User: What surface does the binder cover on this target, an H-type thioredoxin from Entomobryomorpha?

Target: MPINVVYNRPHFDKQLEEAGGRLVVIEFTAQWCNASATSLKKVSDLAANNPDVAFIKIDAEKNRDVSDLYNVNALPTFVFLKAGVQVDRMDYSLPSELEQKVNKYK

Starting binder, a 91-residue minibinder: SPERERELRAALLATLDSPQQKAFIAEARKYVRSGKGQRLLNEALDEIKEVVEKFLAIPNFDEDVYFRALNAINQIKAKYLEKLRALAAAE

Predicted starting complex, target first:
């Protein structure tokens, strides 16, 4: 799968390190999040069409150390990183806007 | 298209019985320790139903409107989980 599902802080850190200078798109979600379930196809297609972008998905409630680091207060939240620095974010899910931001920063 | 609009409205209505709704209820129930907690959970479910009904009334219901409704539902879920956790911690 082109989306990297991470389970804990060390796994998250490893995925960031492996992304290098690529755009990283982190989706913070939870099991109760309809928007994440509904957008799965679109996000998967984006990842497949953009192999030079690293897509990470993480459960925000099971990984509070990571979600607090990025001040995640709404779900889903998408954080856009380049070289470890946040360049943008979406505290909601709108697939059209997600696609536009991926194209902008990749 | 009228067919896509009907699909999106049906999909929004279906969220009330979705696995994600069941997961919300299961997560919320972990923090229900009292009648106050149960009333708070019932309020959450009522508010979710109300916001679904409000969005279903919007004309020209497209994918943007659909996702805005889903985001509003998630905001309600997050709000009430925070309230329930705070109540349980105080109890």
């Amino acid at each position: 799968m082109p989306i990297n599902v991470v389970y804990n802080r060390p796994h998250f850190d490893k995925q960031l390190e492996e992304a290098g200078g690529r755009l990283v798109v982190i989706e913070f979600t939870a099991q109760w999040c309809n928007a994440s379930a509904t957008s799965l196809k679109k996000v998967s297609d984006l990842a497949a069409n953009n192999p030079d972008v690293a897509f990470i998905k993480i459960d925000a409630e099971k990984n509070r150390d990571v979600s607090d680091l990025y001040n995640v207060n709404a779900l889903p939240t998408f954080v856009f990183l380049k070289a470890g620095v946040q360049v943008d974010r979406m505290d909601y899910s709108l697939p059209s806007e997600l696609e536009q931001k991926v194209n902008k920063y990749k | 298209s009228p067919e896509r609009e009907r699909e999106l409205r049906a999909a929004l209505l279906a969220t009330l019985d979705s696995p994600q709704q069941k997961a919300f209820i299961a997560e919320a129930r972990k923090y229900v320790r009292s009648g106050k907690g149960q009333r708070l959970l019932n309020e959450a479910l009522d508010e979710i139903k109300e916001v679904v009904e409000k969005f279903l009334a919007i004309p020209n219901f497209d994918e943007d409107v659909y996702f805005r409704a889903l985001n509003a539902i998630n905001q309600i879920k997050a709000k009430y989980l925070e309230k329930l956790r705070a109540l349980a911690a105080a109890e």

Reply: It covers the target's exposed Trp32, the helix beginning at Asn34, and neighbouring stretches around Leu75 and Ser93, mainly using its own helices 2 and 4. All structures and binding effects here are computed, with no binder made or tested. Each round is compared with the template, the best design so far.

User: Does K77R enhance predicted affinity?

Reply: No, it diminishes it. On binder helix 4, arginine keeps lysine's packing on target Trp32 and its hydrogen bonds to the Trp32 backbone and Asn34. Binder Gln20 loses target Ala37, but that hardly explains the drop.

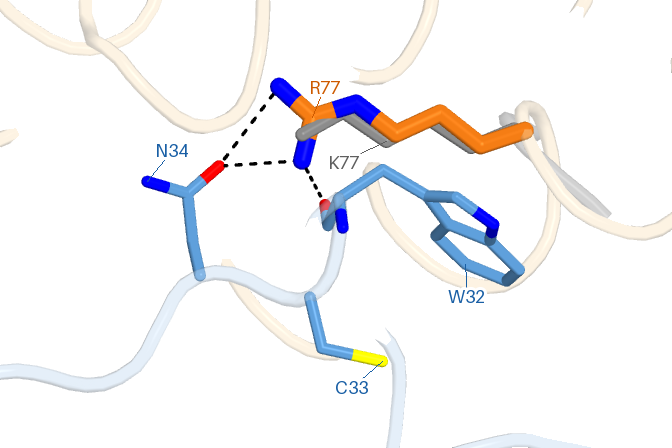
K77R beside target Trp32, Cys33 and Asn34, with the old side chain gray, the new one orange and target residues blue. Dashes in these pictures mark polar contacts in a single prediction; some don't hold up in repeat predictions, and the text doesn't count them.

User: Is the variant with R68K and Q75R going to bind worse?

Reply: No, better, by prediction, and it becomes the template. Both sit on helix 4. Lys68 gives up arginine's packing on target Leu94, while position 75 has no steady contact before or after. The contacts don't explain the gain, and neither mutation can be credited alone.

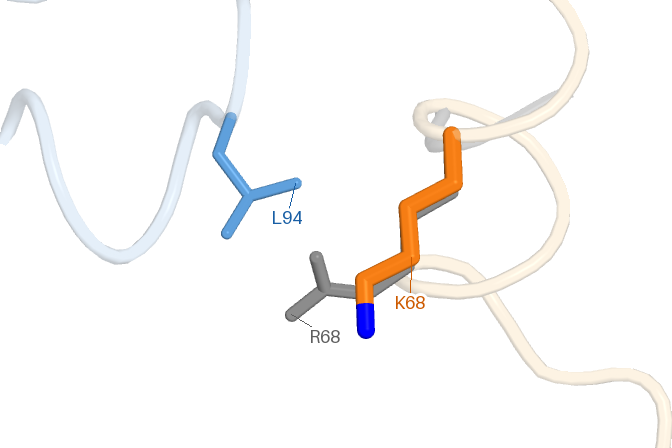
R68K with target Leu94.

User: Would L70R with R85E be preferred over the template?

Reply: No, the template is predicted to bind far better, and the variant has no reliable placement. On helix 4, Leu70 packs against target Asn34, Ala35 and Thr38, and Arg85 forms a salt bridge with target Glu61. Burying a charge or facing glutamate with glutamate could each be costly.

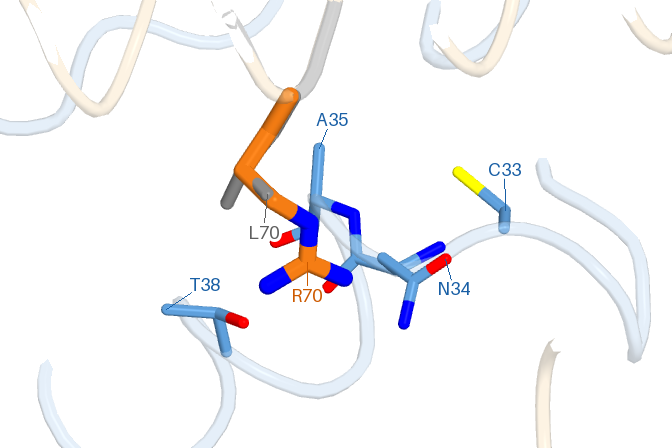
L70R, laid onto the template's pose, with target Cys33, Asn34, Ala35 and Thr38.

User: Does F24L make a weaker binder?

Reply: No, predicted binding is about unchanged, so Phe24 stays. Its ring on helix 2 rests against target Trp32, which leucine only grazes, suggesting that this contact contributes little.

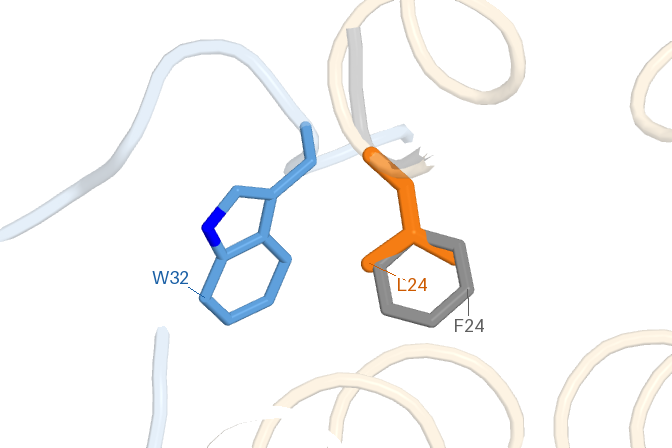
F24L beside target Trp32.

User: Do A23G and L70K together enhance affinity?

Reply: No, predicted affinity falls sharply, and the model cannot place the binder with confidence. Ala23 on helix 2 normally touches target Gln31 and Trp32, and glycine may loosen that helix. Still, both failures to dock replace Leu70 with a positive charge, suggesting that its seat on the target helix needs a nonpolar group.

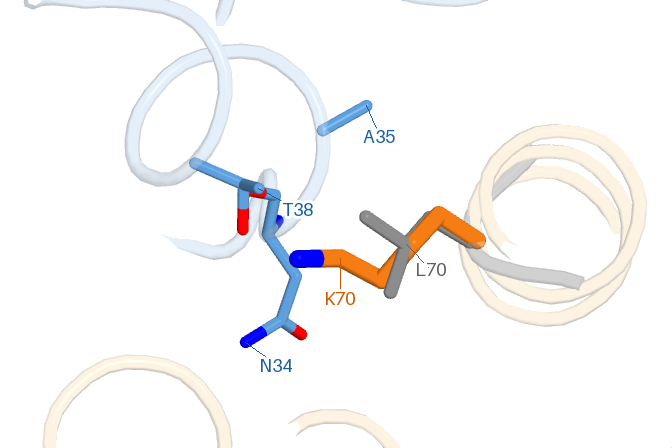
L70K, laid onto the template's pose, with target Asn34, Ala35 and Thr38.

User: Will Q20E with L81W bind worse?

Reply: Yes, far worse in the prediction. Glu20 on helix 2 keeps glutamine's packing on target Trp32, Cys33, Asn34 and Ala37. On helix 4, Trp81 trades leucine's packing on Trp32 for a hydrogen bond to target Glu61. Binder Ala23 also leaves Trp32, and Arg85 loses its salt bridge. The bulky ring is the likelier cause, though it isn't isolated.

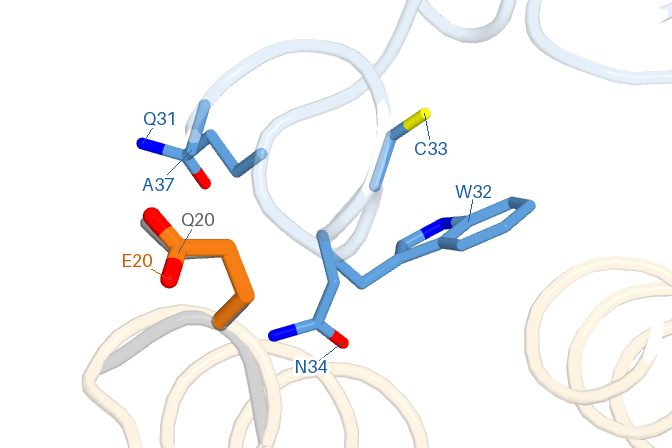
Q20E with target Gln31, Trp32, Cys33, Asn34 and Ala37.

User: Would N71L be preferred?

Reply: No, the template is expected to bind better. Leucine in this helix 4 position still packs on target Tyr92, but cannot make asparagine's hydrogen bond to the target's Ser93 backbone, which probably helps anchor the helix. Binder Phe67 also loses target Ser39.

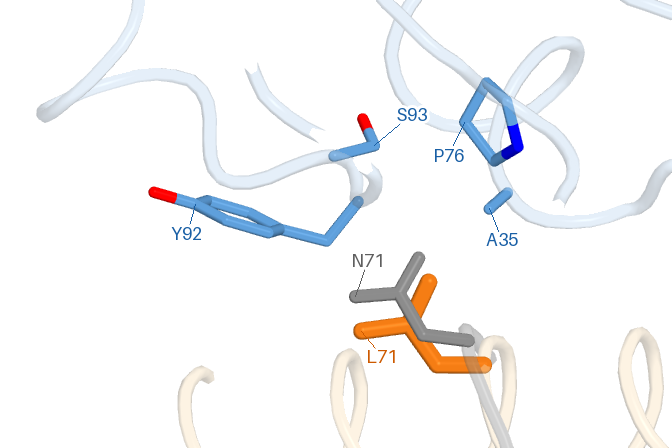
N71L with target Ala35, Pro76, Tyr92 and Ser93.

User: Does L81P weaken binding?

Reply: Yes, greatly, as modelled. Proline loses leucine's contact with target Trp32 and probably distorts helix 4. As with Trp81, binder Ala23 leaves Trp32 and the Arg85 salt bridge breaks, so Leu81 seems to support this whole end of the interface.

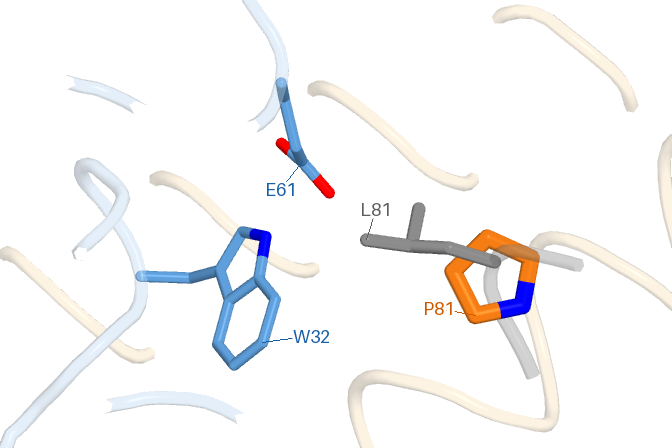
L81P with target Trp32 and Glu61.

User: Does T15S enhance affinity?

Reply: No, predicted affinity is comparable, and Thr15 stays. Threonine on helix 1 leans on target Asn34, whereas serine, a methyl group smaller, scarcely reaches it. That contact appears dispensable.

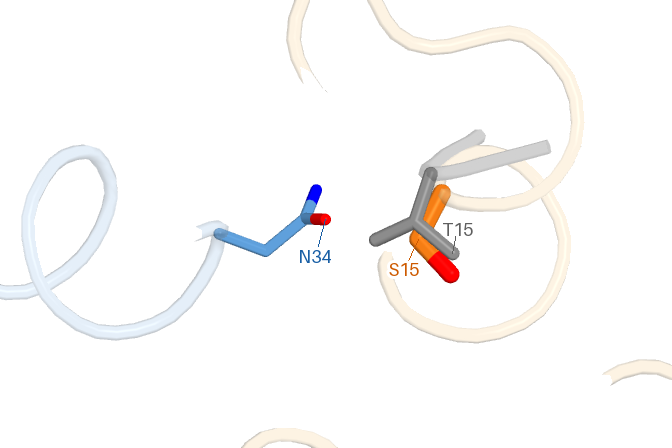
T15S beside target Asn34.

User: Is F67Y going to bind worse?

Reply: No, about equally by prediction, so the template stands. Either ring on helix 4 packs against target Thr38, Ser39, Ser93 and Pro95, and the added hydroxyl finds no hydrogen-bond partner there.

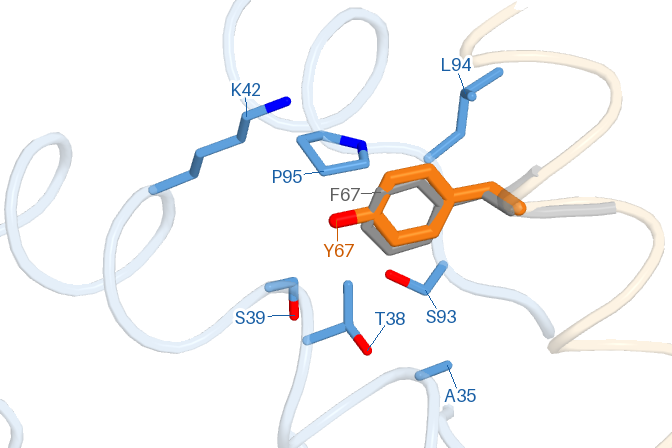
F67Y with target Ala35, Thr38, Ser39, Lys42, Ser93, Leu94 and Pro95.

User: Would N74D be preferred?

Reply: Yes, it is predicted to bind better and becomes the template. Asn74 on helix 4 packs on target Trp32 and Cys33 and hydrogen-bonds to the target's Leu75 backbone. Aspartate keeps Cys33 but bonds instead to the backbone of Asn34 and Ala35. These begin a helix, where free NH groups suit a negative charge, a likely reason for the gain. Binder Arg75 also gains a bond to the target's Asp91 backbone, while Phe67 loses Ser93.

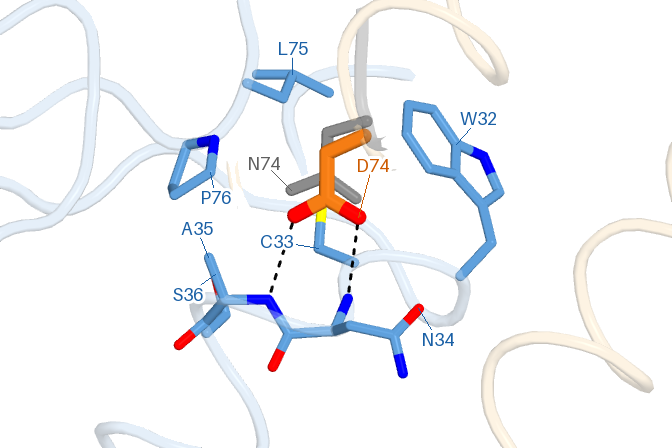
N74D with target Trp32, Cys33, Asn34, Ala35, Ser36, Leu75 and Pro76.

User: Does D74T make a weaker binder?

Reply: Yes, the prediction is weaker. Threonine packs on target Trp32 and Leu75 but drops both backbone bonds. Binder Phe67 gains target Ser93 and Ala78 gains Trp32, apparently too little to replace the carboxylate.

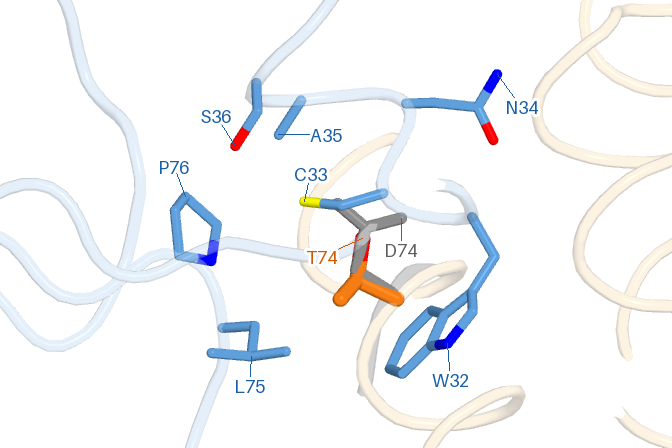
D74T with target Trp32, Cys33, Asn34, Ala35, Ser36, Leu75 and Pro76.

User: Do Q20E and K77G together enhance affinity?

Reply: No, computed affinity is comparable, and neither is kept. Glu20 again packs like glutamine. Gly77 loses lysine's hydrogen bonds and hardly meets target Trp32, but binder Gln21 and Asp74 gain bonds to target Asn34, perhaps compensating. Glu20 being tolerated here also points toward Trp81 as the earlier problem.

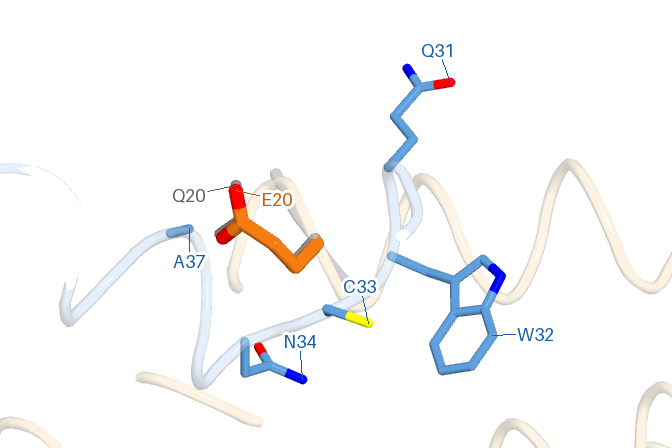
Q20E with target Gln31, Trp32, Cys33, Asn34 and Ala37.

User: Will D74Y bind worse?

Reply: Yes, far worse, as modelled. Tyrosine packs on target Trp32, Ala74 and Leu75 and bonds to the Leu75 backbone, but abandons the start of the helix. Binder Arg75 loses its bond to target Asp91, and binder Glu63 its salt bridge with target Lys42, suggesting that the large ring shifts helix 4.

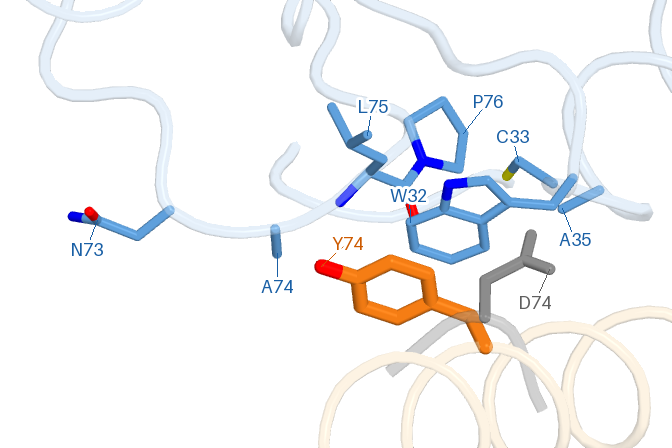
D74Y with target Trp32, Cys33, Ala35, Asn73, Ala74, Leu75 and Pro76.

User: Would K77N be preferred?

Reply: Yes, it is predicted to bind better and becomes the template. Asparagine keeps lysine's packing and backbone bond at target Trp32 but releases Asn34, which gains bonds from binder Gln21 and Asp74. Binder Ala23 loses Trp32, and Glu27 moves away from the like charge of target Glu61. Asparagine seems to make room as glycine does while still holding Trp32, whereas lysine and arginine occupy Asn34 themselves.

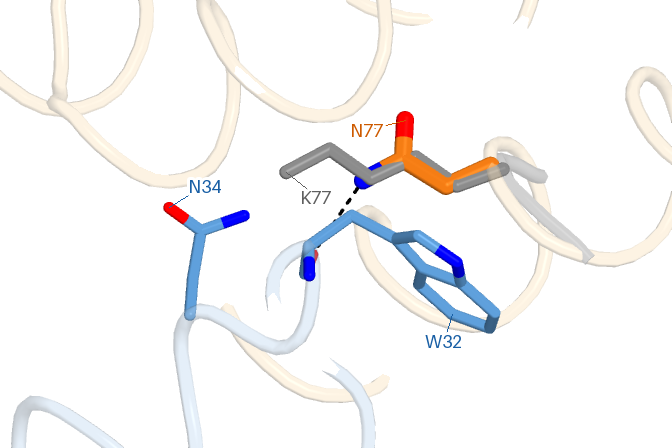
K77N with target Trp32 and Asn34.

User: Do F67M and A78L weaken binding?

Reply: No, predicted binding is about the same, so the template stays. Met67 keeps target Thr38 and Pro95, loses Ser39, and adds Ala35, Ser93 and Leu94. Leu78 on helix 4 keeps alanine's contact with target Trp32 and adds target Ala74. Packing grows elsewhere too, but binder Asp64 loses target Leu94 and its hydrogen bond to Ser96, possibly cancelling the gains.

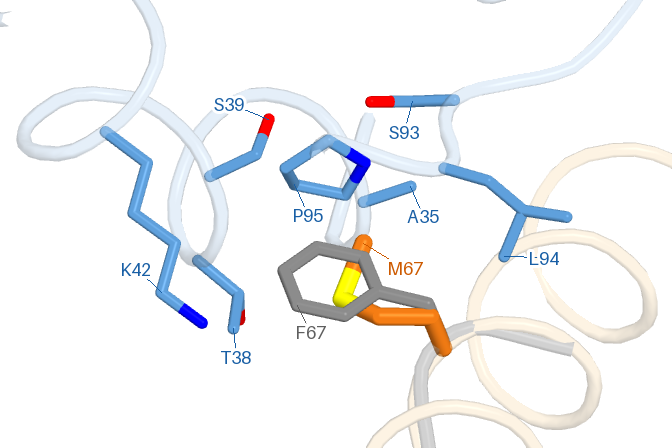
F67M with target Ala35, Thr38, Ser39, Lys42, Ser93, Leu94 and Pro95.

User: Do F67M and D74S enhance affinity?

Reply: No, predicted affinity is diminished. Met67 shifts much as before, though it also loses target Thr38, and binder Asp64 again loses its contacts. Ser74 only brushes the target, giving up aspartate's hydrogen bonds to Asn34 and Ala35. That loss is the likelier cause, given the other replacements of Asp74, but the pair doesn't isolate it.

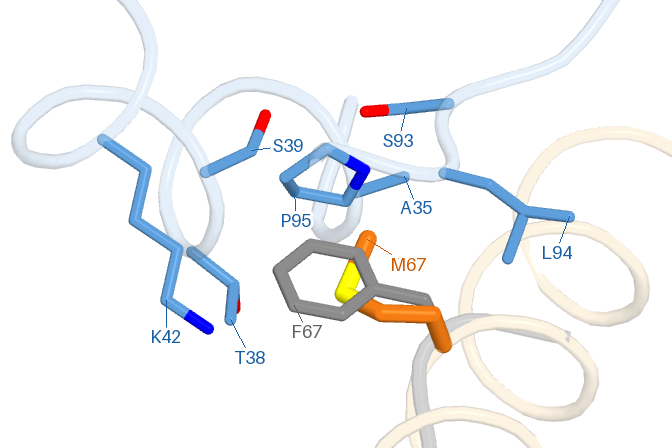
F67M with target Ala35, Thr38, Ser39, Lys42, Ser93, Leu94 and Pro95.

User: Which design is best overall?

Reply: The one carrying R68K, Q75R, N74D and K77N. It is predicted to bind far better than the start, with a confidently modelled interface.

Final binder: SPERERELRAALLATLDSPQQKAFIAEARKYVRSGKGQRLLNEALDEIKEVVEKFLAIPNFDEDVYFKALNAIDRINAKYLEKLRALAAAE

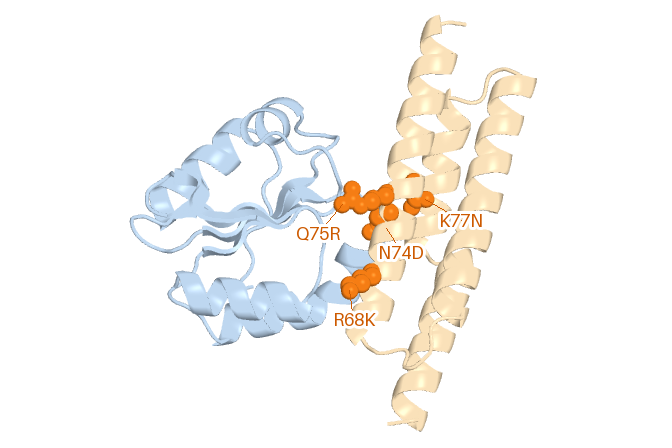
The whole final complex, with the target pale blue, the binder pale orange and side chains that differ from the start as orange spheres.

User: What does this target want from a binder?

Reply: The predictions favor a helix 4 that combines backbone hydrogen bonds with snug packing. They favor aspartate at binder position 74, facing the target backbone at Asn34 and Ala35, and a short amide at 77, holding Trp32 while leaving Asn34 accessible. Binder Asn71 supplies a bond to the target's Ser93 backbone, and Arg75 one to Asp91. Leucine suits position 70, against the target helix, and 81, against Trp32, with Arg85 pairing with target Glu61. Position 67 accepts either phenylalanine or tyrosine, while 15 and 24 tolerate smaller side chains.

They disfavor uncharged replacements for Asp74, especially a large ring, as well as arginine at 77, leucine at 71 and proline at 81. Positive charge at 70 and tryptophan at 81 also look best avoided, though both appear only alongside other mutations.